Target, an alphaproteobacterial (S)-ureidoglycine aminohydrolase cupin domain-containing protein: MGEPFFQRVPAAVAGLPLDGYVRPRGFTVASGDPQCRNWRHYLAEEDGVMTSSGLWESTEGAFAFRFEHWEFFHVISGVVVVTPEGGEPMTLRAGDALVMEPGFTGRWEVVETMLKHYVTRLRV

Starting binder, a 68-residue helical miniprotein: SEELRKEIERLLRTVIRLYDRIGKDSEDAQVLKSLIEEIMKHAAAGNTEEVKKLKRRFLEKLDDVLFT

In silico complex, binder last:
Amino acid sequence: MGEPFFQRVPAAVAGLPLDGYVRPRGFTVASGDPQCRNWRHYLAEEDGVMTSSGLWESTEGAFAFRFEHWEFFHVISGVVVVTPEGGEPMTLRAGDALVMEPGFTGRWEVVETMLKHYVTRLRV
Amino acid sequence: SEELRKEIERLLRTVIRLYDRIGKDSEDAQVLKSLIEEIMKHAAAGNTEEVKKLKRRFLEKLDDVLFT
Repeated sequence: MGEPFFQRVPAAVAGLPLDGYVRPRGFTVASGDPQCRNWRHYLAEEDGVMTSSGLWESTEGAFAFRFEHWEFFHVISGVVVVTPEGGEPMTLRAGDALVMEPGFTGRWEVVETMLKHYVTRLRV
Repeated sequence: SEELRKEIERLLRTVIRLYDRIGKDSEDAQVLKSLIEEIMKHAAAGNTEEVKKLKRRFLEKLDDVLFT
């Protein structure tokens, strides 16, 4: 019988190995010149479902996006405004969290450099 | 095996779904396709450990493309 595997997801990025990009690929920059970084600490696949978790950071700017995955995220610092297509903007600050269902489209506006913990799931 | 063949087909369909986001001739698309080709080659040769390694690399790249 195995114990659950534990992986730490730090709440701060100082001293962590960079595992990300300067700008997200696959999202369209709608405004500004946001710079993004990612620190993935967990990635697994089981029965065709890919699960990942880590930290993601973006400086000020905005993206048009279409999420093909499920995501939970929790804002560690900064300010982001998430506006669903056809819906009302939601301002998220440190301590706020959101679940996004697959197929969610809209605008992701980073008003103040933001850092989030995330968990994603995608059927592959 | 049949399970591995179906898995490879799913990976390929996933890459194809990404074309309208990243472009079928983009560097990212080329890397993902190349990894699938290597997976197919090693799967045909029975190189199970290489298939696992390449599949891990493919998933890492896919996650990078989608989320970062």

The target's site spans strands and loops, mixing charged residues (R25, R40, E45, E68) with nonpolar and aromatic ones. The binder meets it mainly through helix 3 and the tail that follows. All binding effects described here, like the structures, are computed predictions rather than laboratory measurements. Each trial mutates the current lead, initially the starting binder.

In helix 3, binder D64 salt-bridges target R40 and hydrogen-bonds to Y21, but lies near the like-charged D19. Is D64->W predicted to bind more poorly than the current lead?

Yes, predicted binding drops. Tryptophan rests against target V22 and gives up both polar links, which probably outweigh any relief from repulsion.

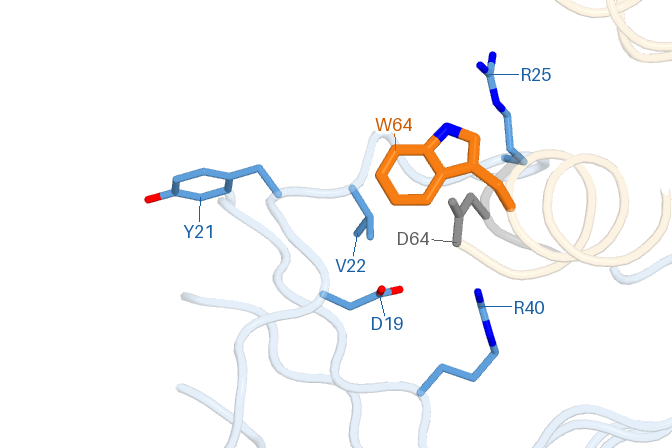
D64->W near target D19, Y21, V22 and R40, with the old side chain gray, the new one orange and target residues blue. The close-ups each come from a single predicted structure, whose polar contacts are dashed; only those that persist from model to model count as bonds in the text.

The binder's last residue, T68, touches target Y21 and N38 and shares a backbone hydrogen bond with R25. Would T68->L be expected to mature affinity?

Yes, predicted affinity rises, and this becomes the current lead. Leucine keeps only the backbone bond, while binder R21 gains contact with target F27. These contacts do not readily explain the improvement.

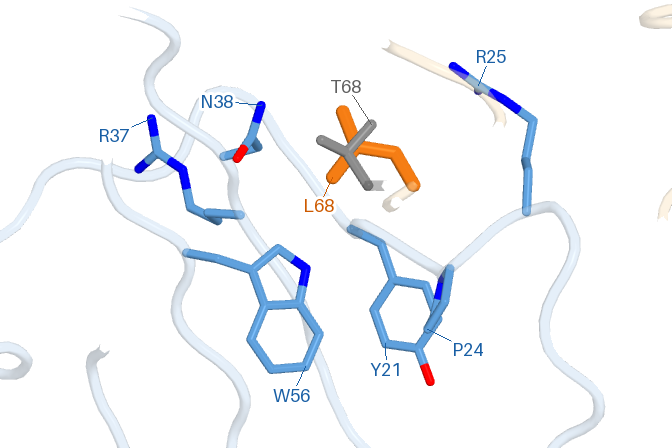
T68->L near target Y21, R25 and N38.

Binder L59, in helix 3, lies against target E45 and M50, while binder L68 bonds to the target's R25 backbone. Going by the prediction, would I regret ordering L59->V + L68->N?

Probably: the variant fares far worse, with no reliably modelled complex. A shorter side chain at 59 or a polar one at 68 could be responsible.

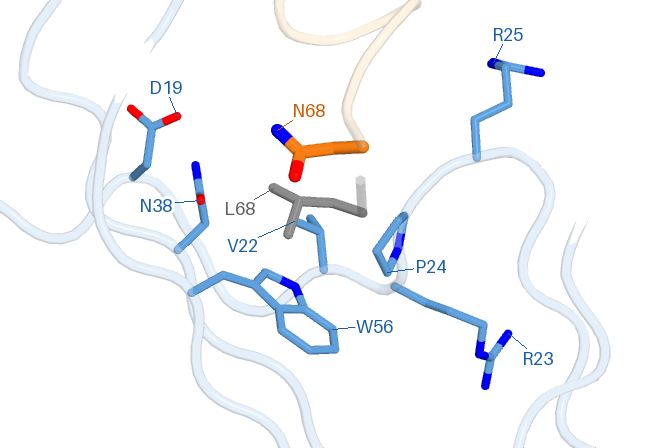
L68->N near target R25, N38 and W56.

In helix 1, binder R21 hydrogen-bonds to the backbones of target G26 and R66 and touches F27. Is R21->L predicted to strengthen or weaken binding?

Neither; predicted binding stays about the same, and R21 remains. Leucine settles against target R25 and G26, perhaps offsetting the lost hydrogen bonds.

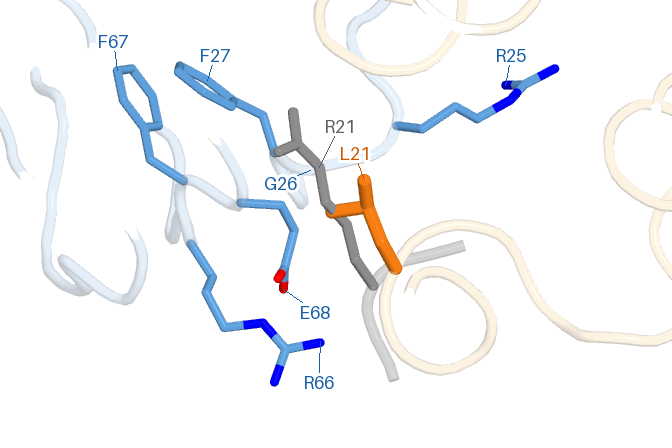
R21->L near target R25, G26, F27 and R66.

Binder R10, in helix 1, bonds to the backbone of target V124; binder L62, in helix 3, contacts target M50 and L122. Does R10->M + L62->F undermine the current lead's predicted binding?

Yes, severely, and no trustworthy arrangement emerges. Methionine cannot make arginine's side-chain hydrogen bonds, and phenylalanine may crowd its neighbours, but the effects cannot be separated.

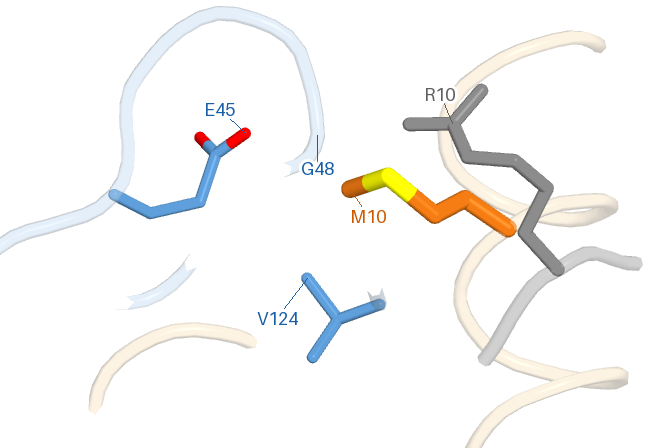
R10->M near target E45, G48 and V124, with the variant laid onto the earlier design's pose.

In the tail, binder F67 rests on target Y118 and T120, and its backbone bonds to W56. Can I order F67->Q without expecting to lose binding?

Yes, binding is predicted to improve, and the mutation is kept. Glutamine only grazes target N38, W56 and Y118, but binder L68 now nestles against target W56, F65 and W108. Removing the ring may let the neighbouring leucine reach this aromatic pocket.

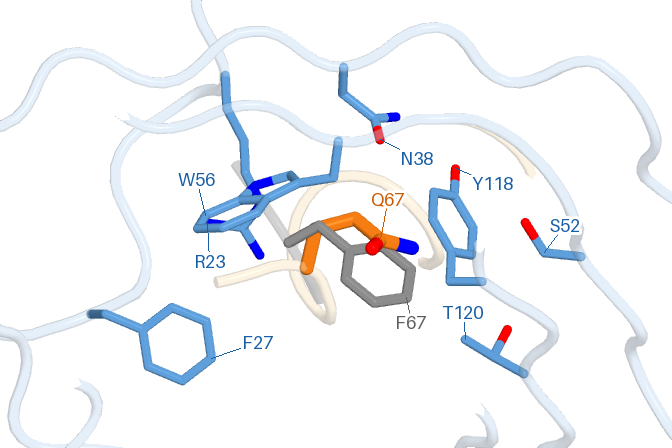
F67->Q near target N38, W56, Y118 and T120.

Binder L18, in helix 1, leans on target E68, while binder Q67 brushes target N38, W56 and Y118. Is L18->G + Q67->A predicted to bind more poorly than the current lead?

Yes, by a wide margin. Glycine has no stable target contact, alanine just reaches target H69 and E71, and binder L68 loses target F65. Lost packing and a helix loosened by glycine are both plausible causes.

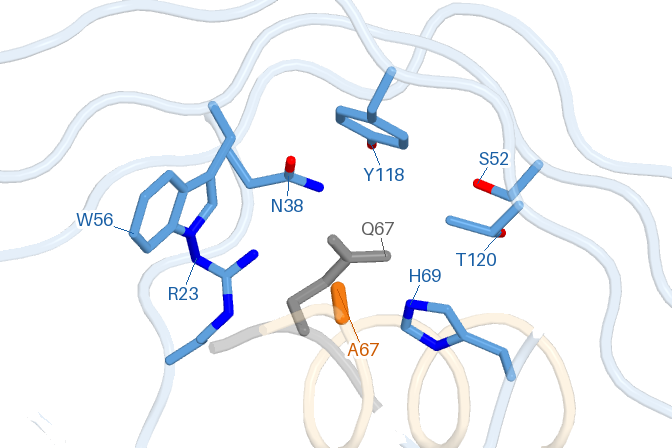
Q67->A near target N38, W56, H69 and Y118.

Binder L62 contacts target M50 and L122, and binder L68 sits among target W56, F65, F67 and W108. Would L62->M + L68->V be expected to mature affinity?

No, predicted affinity erodes sharply. Methionine keeps the same partners, valine trades target F65 for F27, and binder L66 loses target E68. Valine may fill the pocket less well, though methionine could share the blame.

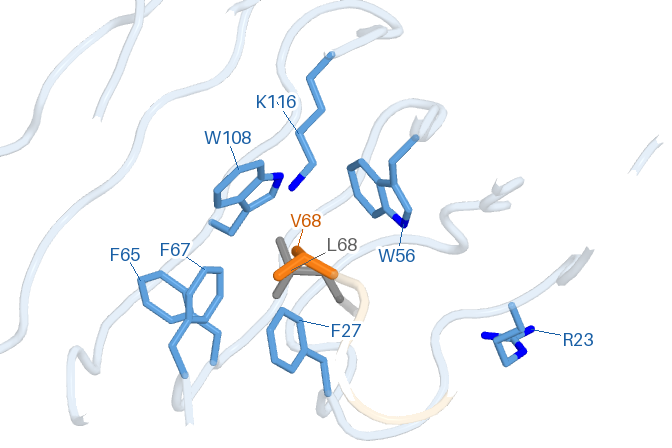
L68->V near target F27, W56, F65, F67 and W108.

In helix 3, binder D63 salt-bridges target R40, hydrogen-bonds to S52 and touches L43 and M50; binder L66 meets target E68 and L122. Going by the prediction, would I regret ordering D63->Q + L66->I?

No, predicted binding improves, and both mutations join the current lead. Glutamine hydrogen-bonds to target N38, R40 and Y118, isoleucine contacts target H69 and L122, and binder R21 gains a salt bridge to target E68. An amide that both donates and accepts hydrogen bonds may suit this polar patch, but neither mutation is tested alone.

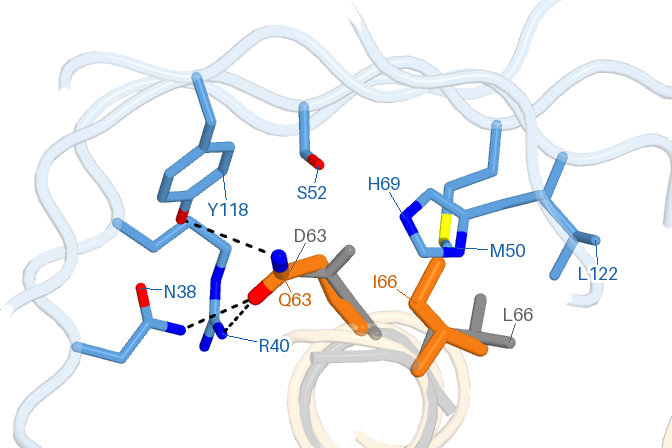
D63->Q + L66->I near target N38, R40, H69, Y118 and L122.

Binder K61, in helix 3, lies near the like-charged target R25, while binder Q63 bonds to target N38, R40 and Y118. Is K61->D + Q63->W predicted to strengthen or weaken binding?

It is predicted to weaken it greatly. Aspartate hardly reaches target R25. Tryptophan covers the polar patch and bonds to target S52, but glutamine's hydrogen bonds vanish and binder L62 loses target M50. The bulky ring may unsettle helix 3, although the charge reversal could also contribute.

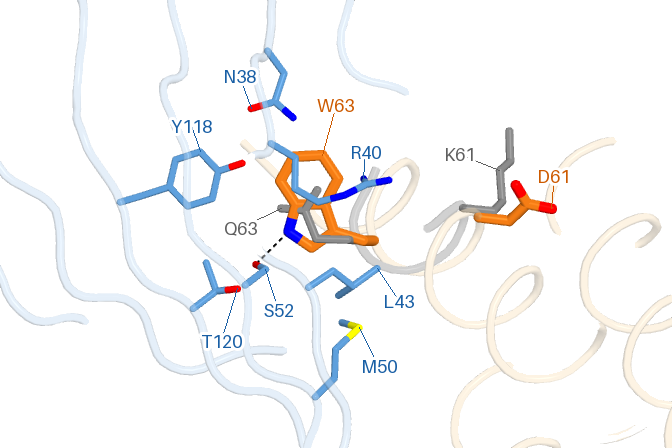
K61->D + Q63->W with target N38, R40, M50, S52 and Y118.

Binder R10 now only skims target V124, while binder L62 still rests on target M50 and L122. Does R10->F + L62->G undermine the current lead's predicted binding?

Yes, badly. Phenylalanine contacts target E45, G48 and V124, but glycine keeps just a faint touch on M50, and binder L18 loses target E68. Stripping a nonpolar side chain from helix 3 is a likely, though unisolated, cause.

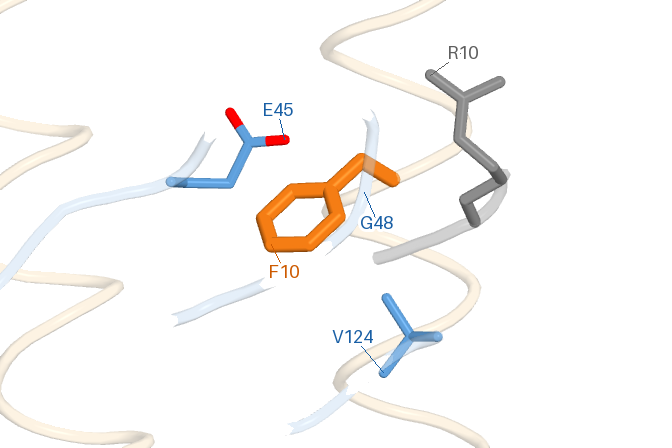
R10->F near target E45, G48 and V124.

Binder R56, in helix 3, lies against target L43 and hydrogen-bonds to its backbone. Can I order R56->Y without expecting to lose binding?

Yes, predicted binding holds steady, though the mutation is not kept. Tyrosine retains the packing without the hydrogen bond, suggesting that this bond is dispensable.

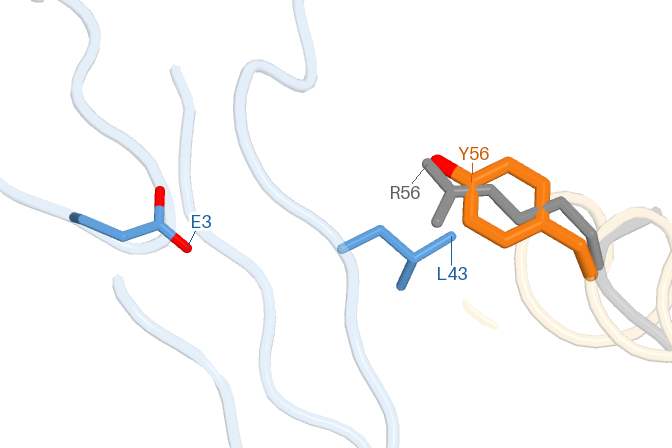
R56->Y near target E3 and L43.

Binder K52, earlier in helix 3, makes only glancing contact with target M1. Is K52->R predicted to bind more poorly than the current lead?

No, predicted binding is comparable, and K52 stays. Arginine preserves the charge and finds no lasting partner, as befits a peripheral position.

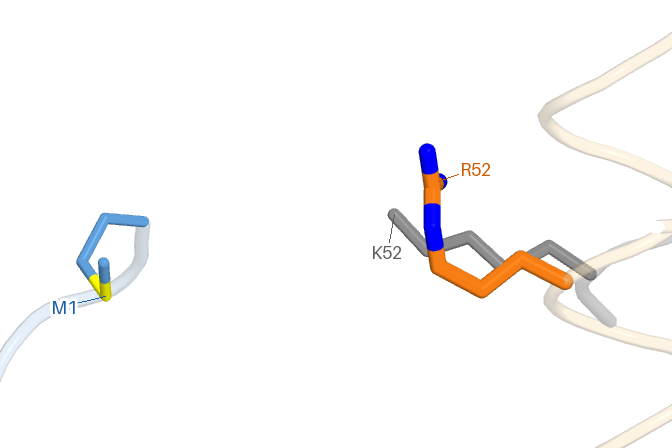
K52->R near target M1.

Binder R56 still touches target L43 and bonds to its backbone. Would R56->W be expected to mature affinity?

No, predicted affinity stays flat, and the current lead is unchanged. Tryptophan also rests on target L43, which seems equally content with a ring or with arginine's long chain.

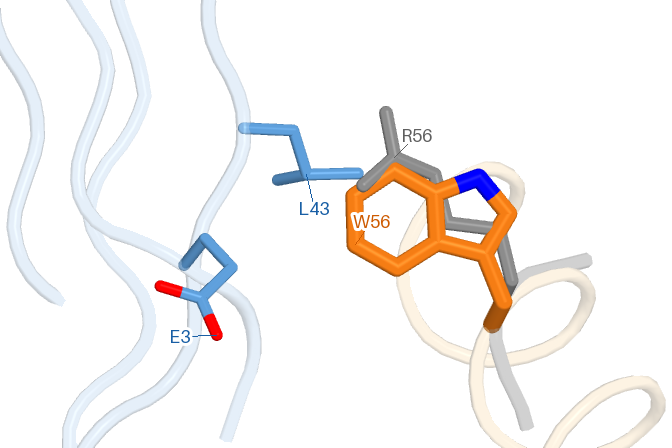
R56->W near target E3 and L43.

Binder D20, in helix 1, lightly touches target R66. Going by the prediction, would I regret ordering D20->M?

Probably; predicted binding gets worse. Methionine makes no consistent contact, and neighbouring binder R21 loses its salt bridge to target E68. Aspartate may help position that arginine or complement the positive charge of target R66.

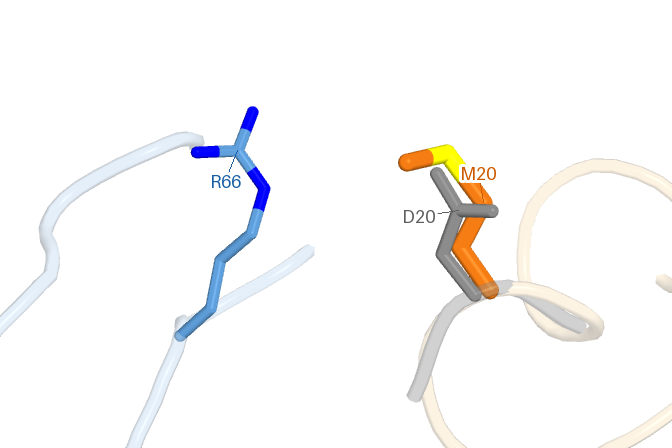
D20->M near target R66.

Binder R17, also in helix 1, hydrogen-bonds to the backbone of target R123. Is R17->A predicted to strengthen or weaken binding?

Neither; predicted binding is much the same, and R17 stays. Alanine loses the contact, but binder R10 bonds to the backbone of target V124, possibly compensating.

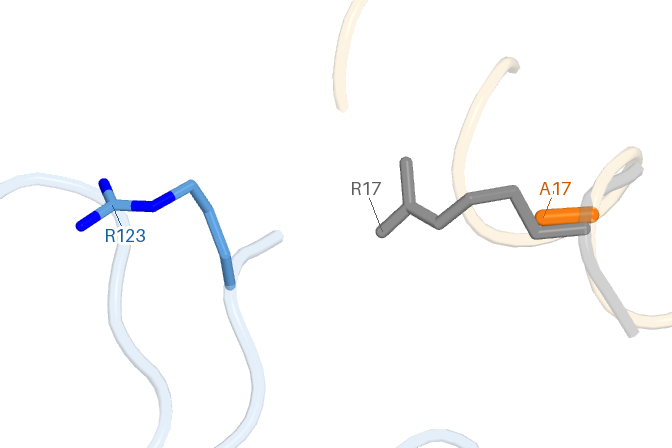
R17->A near target R123.

Binder L68 is now surrounded by target P24, F27, W56, F63, F65, F67 and W108, with its backbone bonded to K116. Does L68->Q undermine the current lead's predicted binding?

Yes, drastically. Glutamine merely brushes target P24, R25, F27, C36 and W56, and the K116 bond disappears. Burying a polar amide among aromatic rings is probably too costly.

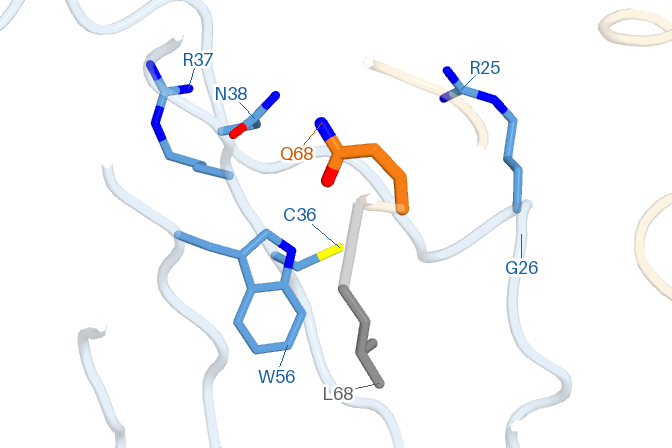
L68->Q near target R25, C36 and W56, with the old binder laid onto the new pose.

The best design overall carries D63->Q + L66->I + F67->Q + T68->L. Its interface is confidently modelled, and it is predicted to bind far better than the starting binder.

Final binder: SEELRKEIERLLRTVIRLYDRIGKDSEDAQVLKSLIEEIMKHAAAGNTEEVKKLKRRFLEKLQDVIQL

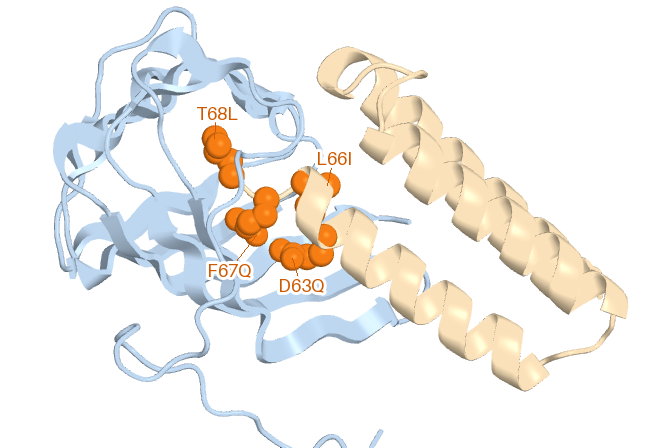
The final complex, with the target pale blue, the binder pale orange and side chains that differ from the start as orange spheres.

The predictions favor a binder anchored by helix 3 and its tail. Above all, they favor leucine at 68 for the target's aromatic pocket, preceded by glutamine rather than phenylalanine at 67. Glutamine at 63, bonding to target N38, R40 and Y118, is favored together with isoleucine at 66. Leucines at 59 and 62 against target M50 look worth keeping, though they are only ever mutated alongside another position. Aspartate is preferred over tryptophan at 64, beside target R40, and over methionine at 20.

Binder positions 17, 21, 52 and 56 tolerate the replacements tried, without predicted gain. The clearest thing to avoid is glutamine at 68; paired mutations also cast doubt on asparagine or valine there, tryptophan at 63, and glycine at the helical contacts 18 and 62.